Scientist: The target is a SUKH superfamily protein from Idiomarina: MTPPDHNTDIVGKFIDVSLYRELAETIPDENLEVIEQIPQKDKEQIVNAYKPYLNGMELSPFAVTLGDNVLFTNSVGTVYYVDFDFGVFDMGRSLDEFVAELKNGL
The starting nanobody, numbered sequentially, is: QVQLQESGGGLEQPGGSLRLSCATSGVTGKFLEMGWYRQAPGKQRELVATFKFGGIIDYADFVEGRFTISRDNAKNTVYLQMNGLRPEDTAVYYCHAERFDFRTLDELDYWGQGTQVTVSS

Predicted starting complex, target first:
């Protein structure tokens, strides 16, 4: 059985900044709505554009929020949040954990 | 369309102060960079101050200590507080922003129309 497509399941969900310590200390508690998944065909070009800002990490983008913030995963599935105003944040979650928190938050 | 609108320019005495504002409209995202350039008559446009990725601030050497860039992210507005004004600060001050467009996958530059700052000699 193929696992569900977590990116499709999360569009329209909101990130609760207070669940993520590094974000809560820096990012205003605003409505961070996931507005798009990033299709496979666009990932390479987005990675290339973001590479100067990722401090040498090999990350793969999977979703965009309102305000053009981008969610990435690394090779072991850890979720990162990239915000042009505030920088790069390790969310301290696997992709599965992150998706579960989005679904449970509303 | 993204639009940048400067305000706050004017005529000032040496040693005086002005506060420039740049408001954005027509965008739902954030900018890769946003800040201020200036152009005096007969000179090339030059950086004054800008916010870079992650909120890192870059000032031109001639600014040190006199100008402060700040922003209000909730209002999508960037400010330049200009203190200790000198006649050589006379120029048109332009707001500048760079954005990544997720629909076209392009980096785009935007410029305001400029606001005149004149410091009497």
């Amino acid at each position: 059985m193929t696992p569900p497509d977590h990116n499709t399941d999360i569009v329209g969900k909101f990130i609760d900044v207070s669940l993520y310590r590094e974000l809560a200390e820096t990012i205003p508690d605003e409505n961070l709505e996931v507005i798009e998944q990033i299709p496979q065909k666009d990932k390479e070009q987005i990675v290339n554009a973001y590479k100067p800002y990722l401090n040498g990490m090999e990350l793969s983008p999977f979703a965009v929020t309102l305000g053009d913030n981008v969610l990435f995963t690394n090779s072991v599935g850890t979720v990162y949040y990239v915000d042009f105003d505030f920088g790069v944040f390790d969310m301290g979650r696997s992709l599965d954990e992150f998706v579960a928190e989005l679904k449970n938050g509303l | 369309q993204v639009q940048l609108q400067e305000s706050g320019g004017g005529l000032e005495q040496p040693g005086g102060s002005l506060r420039l504002s740049c408001a954005t409209s027509g965008v739902t995202g954030k900018f890769l960079e946003m800040g201020w350039y200036r152009q005096a008559p007969g000179k090339q446009r030059e950086l004054v101050a800008t916010f870079k990725f992650g909120g890192i601030i870059d000032y031109a050497d001639f600014v040190e200590g006199r100008f402060t860039i700040s922003r209000d992210n909730a209002k999508n507005t960037v400010y330049l507080q200009m203190n200790g004004l000198r006649p050589e600060d006379t120029a048109v001050y332009y707001c500048h922003a760079e954005r990544f467009d997720f629909r076209t996958l392009d980096e785009l530059d935007y410029w305001g129309q400029g606001t005149q700052v004149t410091v009497s000699s």

Colleague: All structures and binding outcomes here are computed predictions, not measurements.

Scientist: The first mutant has G54L and L105F. The binder's G54 makes a backbone hydrogen bond with target F84, while L105 rests against target D42, Q45 and I46. Would it be preferred over the starting design?

Colleague: No, predicted binding is far worse. No reliable pose emerges, and either larger side chain could be responsible.

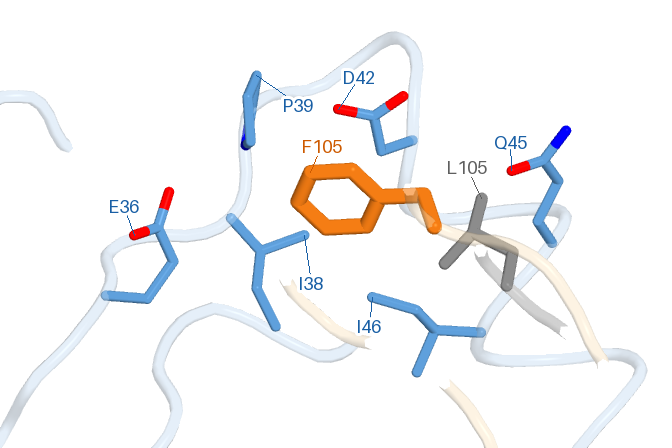
L105F near target D42, Q45 and I46, with the old side chain gray, the new one orange and target residues blue. In every panel, a dashed line is a polar contact in that particular model; the discussion ignores those that don't recur across predictions.

Scientist: How does G29S with G55N stack up? G29 grazes target G67 and D68, and G55 bonds backbone to backbone with target D85.

Colleague: Far behind, as modelled. S29 hydrogen-bonds to target D68, but N55 loses the backbone bond. The binder's K30 also trades its hydrogen bond to target N69 for a salt bridge to D85, so the loops may sit less well.

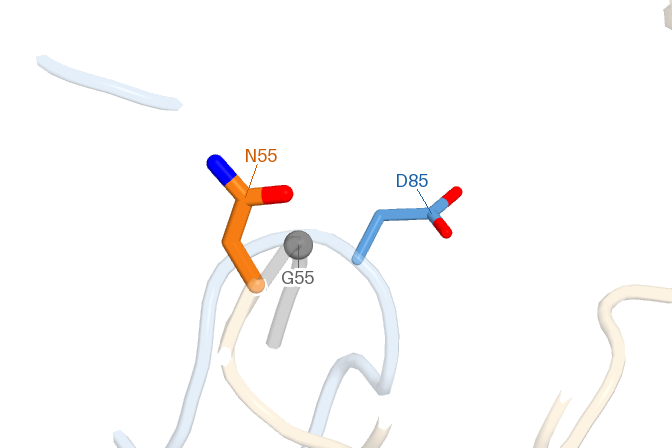
G55N beside target D85.

Scientist: Say we make G54V and F102W. G54 has its backbone bond, and F102 fills a pocket of target I46, Y50, V64, D68 and V70. Gain, loss or no change?

Colleague: A large predicted loss. V54 keeps the bond, but neighboring G55 loses its own. W102 shifts toward target I35 and E36, leaving I46, Y50 and V70. Tryptophan may be too big, though either swap could matter.

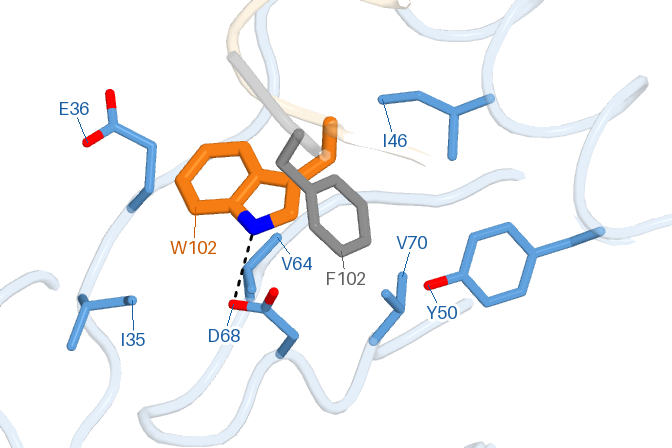
F102W among target I35, E36, I46, Y50, V64, D68 and V70.

Scientist: Rate G54S, G55A and R99Q together. The glycines bond to the target's backbone, and R99 forms a salt bridge with target D68.

Colleague: They hurt predicted binding badly, leaving no dependable pose. Glycine allows backbone shapes that other residues resist, and glutamine lacks arginine's charge, so both explanations are plausible.

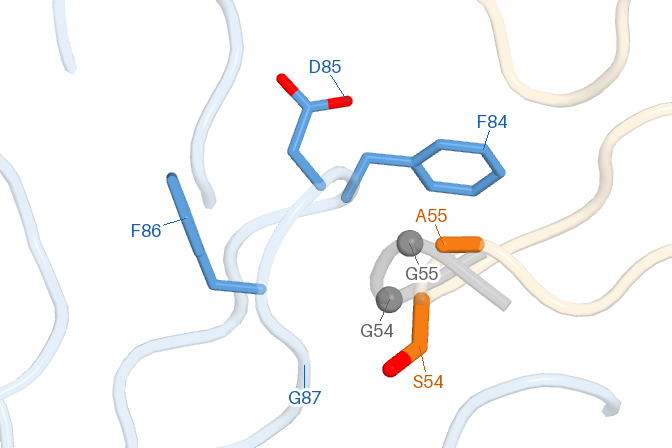
G54S and G55A near target F84, D85, F86 and G87.

Scientist: Do E33D, F102L and D106E leave binding intact? F102 occupies the pocket, while E33 and D106 have no lasting target contact.

Colleague: Yes, and predicted binding improves, making this the best design so far. L102 touches the same five pocket residues. The binder's R103 gains salt bridges to target E36 and D68, and K30 gains one to D85. Leucine may let the loop settle better, but the three swaps share the credit.

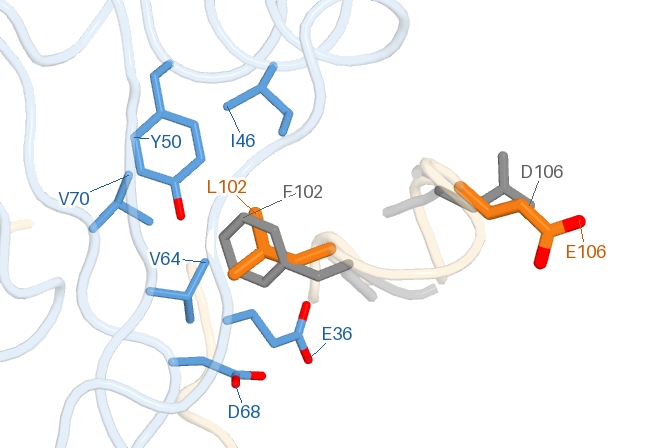
F102L and D106E, with target E36, I46, Y50, V64, D68 and V70.

Scientist: On that design, do L32M and G55N raise affinity? L32 lies against target Y53 and F84, and G55 bonds to the backbone of target D85.

Colleague: No, predicted affinity is about unchanged, so neither is kept. M32 covers the same rings, and N55 retains the backbone bond this time. Position 55 can apparently accept asparagine in some settings.

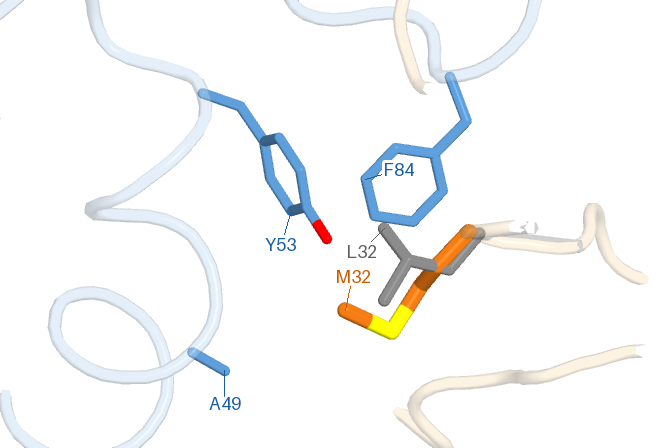
L32M near target A49, Y53 and F84.

Scientist: Would D33E with G55N be preferred over the best design so far? D33 has no regular target partner, and G55 has its backbone bond.

Colleague: No, it is predicted to bind worse. E33 just brushes target Y53 and N55 keeps the bond, so the contacts leave the drop unexplained.

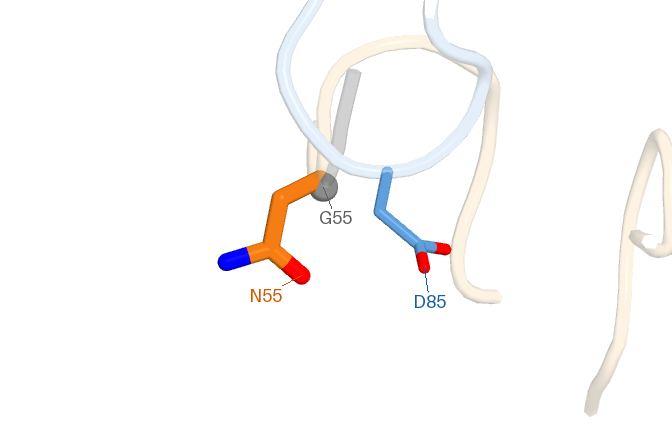
G55N next to target D85.

Scientist: How do K30H, G54P and F100V compare? K30 bonds to target N69, D83 and D85, G54 bonds to target F84, and F100 leans on target I46 and A49.

Colleague: Far behind in the predictions, with no trustworthy pose. Histidine is mostly uncharged, proline constrains the backbone and valine offers less surface. Any of these could contribute.

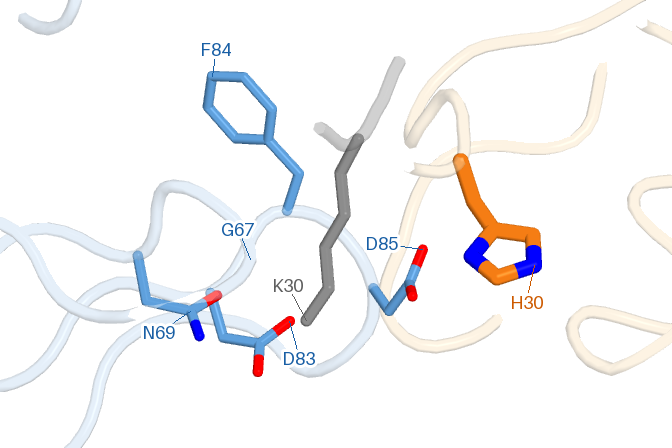
K30H, laid onto the earlier design's pose, near target G67, N69, D83, F84 and D85.

Scientist: Suppose we introduce G29A, F100M and L105H. G29 skims target G67 and D68, while F100 and L105 lie along the target helix carrying I46. Gain or loss?

Colleague: A large computed loss, again without a reliable pose. Altering two hydrophobic contacts on that helix may be costly, but I can't exclude G29A.

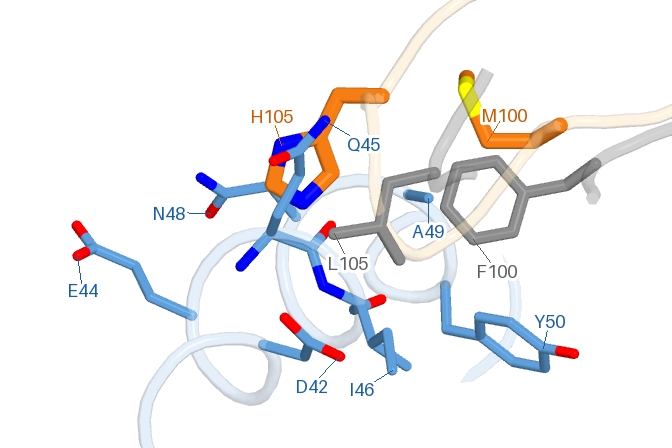
L105H and F100M, laid onto the earlier design's pose, near target D42, Q45, I46, A49 and Y50.

Scientist: Do T28N and E98R help or hurt? T28 lightly touches target G67, and E98 makes no stable contact.

Colleague: They help predicted binding, and both carry forward. N28 brushes target L66, G67 and D68, and R98 brushes target Y53. Such faint contacts explain little, although replacing a negative charge with a positive one may suit this acidic target.

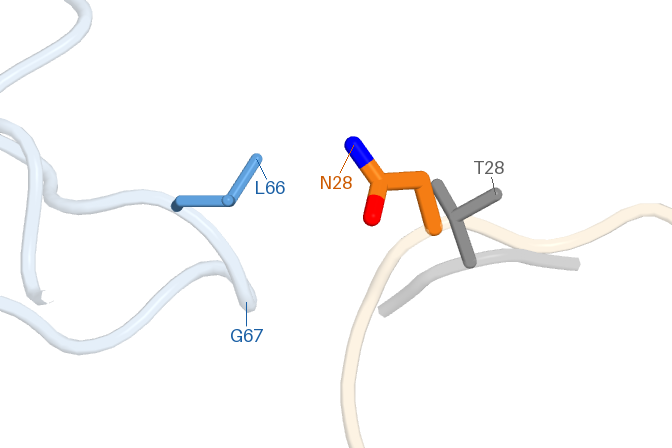
T28N beside target L66 and G67.

Scientist: Does binding survive L32M with M34I? L32 sits against target Y53 and F84, and M34 has no steady contact with the target.

Colleague: Yes, it is predicted to improve, giving a new best design so far. M32 keeps the same partners and I34 gains none. Isoleucine might support the loop from within, but the contacts don't show why this works.

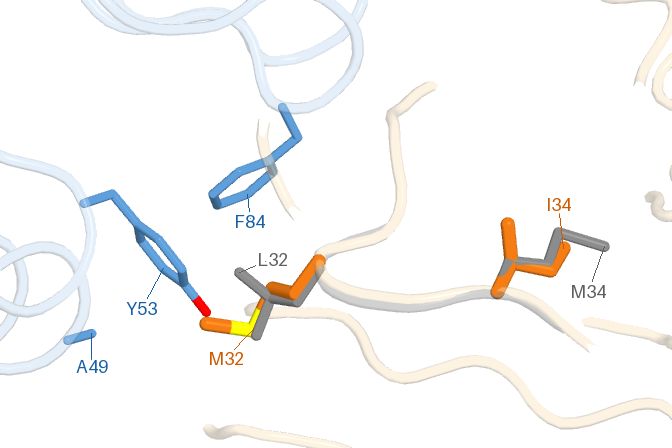
L32M and M34I, with target A49, Y53 and F84.

Scientist: Are R98W and L102N a gain in affinity? R98 grazes target Y53, and L102 fills the pocket.

Colleague: No, predicted affinity falls sharply. W98 still only grazes Y53. N102 hydrogen-bonds to target Y50 and D68 but abandons I46, V64 and V70. Those bonds probably can't replace hydrophobic burial, and losing the charge at 98 may add to the cost.

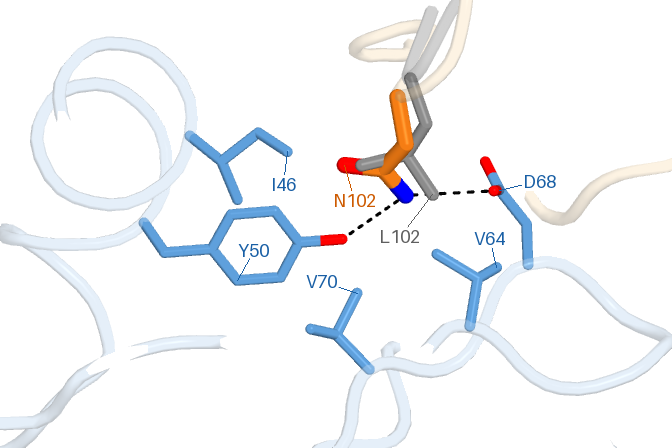
L102N among target I46, Y50, V64, D68 and V70.

Scientist: Would F31Y, R99S and L102V be preferred? F31 just reaches target F84, R99 pairs with target D68, and L102 is in the pocket.

Colleague: No, modelled binding is worse. Y31 remains peripheral, and the shorter V102 loses target Y50. The binder's salt bridges from positions 99 and 103 to D68 both vanish, while its D101 comes close to that like charge. Poorer filling and repulsion could both contribute.

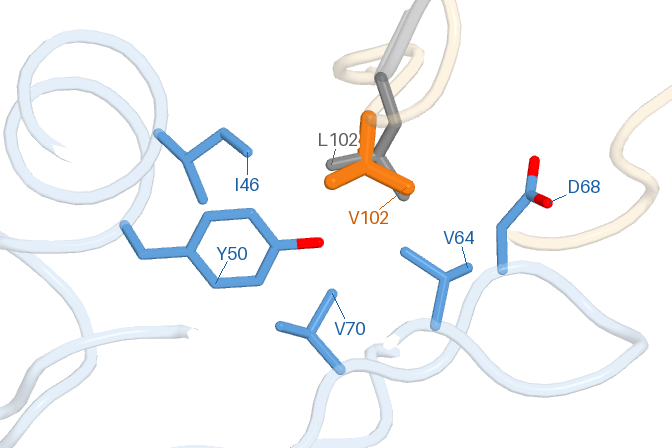
L102V with target I46, Y50, V64, D68 and V70.

Scientist: Where does G55N with L102F stand? G55 bonds to the backbone of target D85, and L102 touches all five pocket residues.

Colleague: Behind the best design so far, by prediction. Both positions keep their contacts, but the binder's R103 loses its bridge to target E36, and N73 its hydrogen bond to D85. That bridge first appeared alongside leucine at 102, hinting that the smaller side chain positions the loop better.

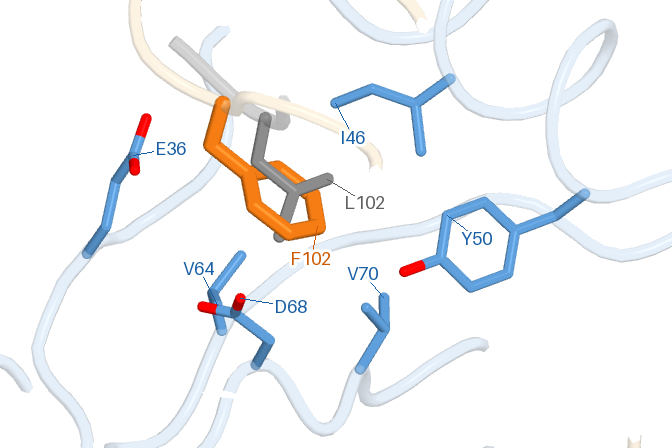
L102F near target E36, I46, Y50, V64, D68 and V70.

Scientist: Say we make N28D and F53S. N28 skims target L66 to D68, and the binder's F53 nestles among target Y53, V82, F84, G87 and V88. Gain or loss?

Colleague: A large predicted loss. S53 retains only Y53 and F84, G55 loses its backbone bond, and D28 has no stable partner. Serine probably leaves this hydrophobic patch underfilled, and the added negative charge may hurt too.

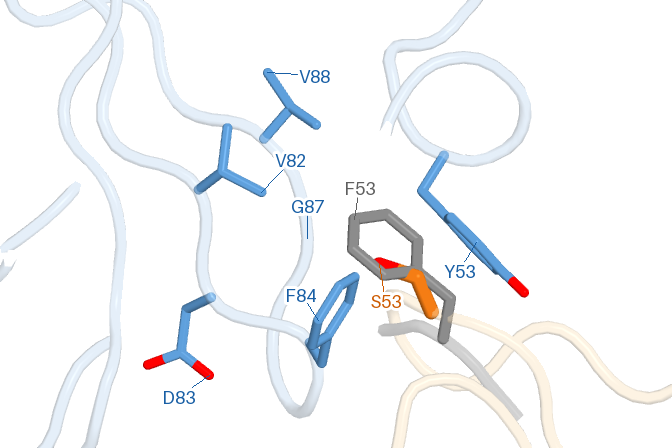
F53S among target Y53, V82, D83, F84, G87 and V88.

Scientist: How do you rate N28T, I34Y and R98E? N28 and R98 touch the target only lightly, and I34 has no steady contact.

Colleague: They hurt predicted binding greatly. None of the new residues holds a target contact, and the binder's K30 loses target N69 and D83, though it bridges to D85. The acidic E98 or bulky Y34 might act indirectly.

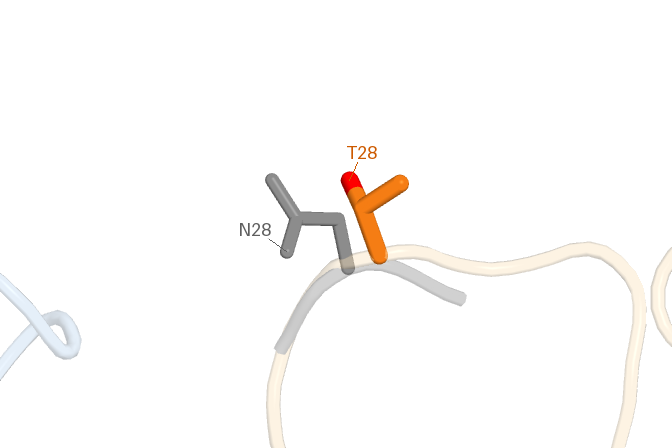
N28T, with the old binder laid onto the new pose and no target residue close enough to draw.

Scientist: Which design is best overall?

Colleague: The one carrying T28N, L32M, E33D, M34I, E98R, F102L and D106E. It has a confident modelled interface and is predicted to bind far better than the start: QVQLQESGGGLEQPGGSLRLSCATSGVNGKFMDIGWYRQAPGKQRELVATFKFGGIIDYADFVEGRFTISRDNAKNTVYLQMNGLRPEDTAVYYCHARRFDLRTLEELDYWGQGTQVTVSS

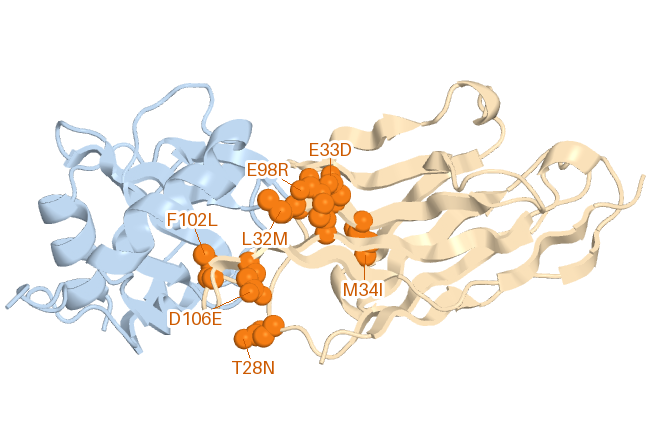
The whole final complex, with the target pale blue, the binder pale orange and side chains that differ from the start as orange spheres.

Scientist: What does this target want from a binder?

Colleague: The predictions favor hydrophobic anchors flanked by positive charges. The binder's F53 and M32 cover the patch around target Y53 and F84, F100 and L105 lie along the I46 helix, and L102 fills the pocket beside it. The binder's K30 and R71 pair with target D83 and D85, while R99 and R103 meet target D68, with R103 also reaching E36. Glycines at binder positions 54 and 55 supply backbone bonds to target F84 and D85.

The predictions discourage replacing G54, shrinking F53, putting a polar or oversized residue at 102, or removing those positive charges. Asparagine at 55 is tolerated at best. Since every mutant combines swaps, these preferences remain inferences about each position.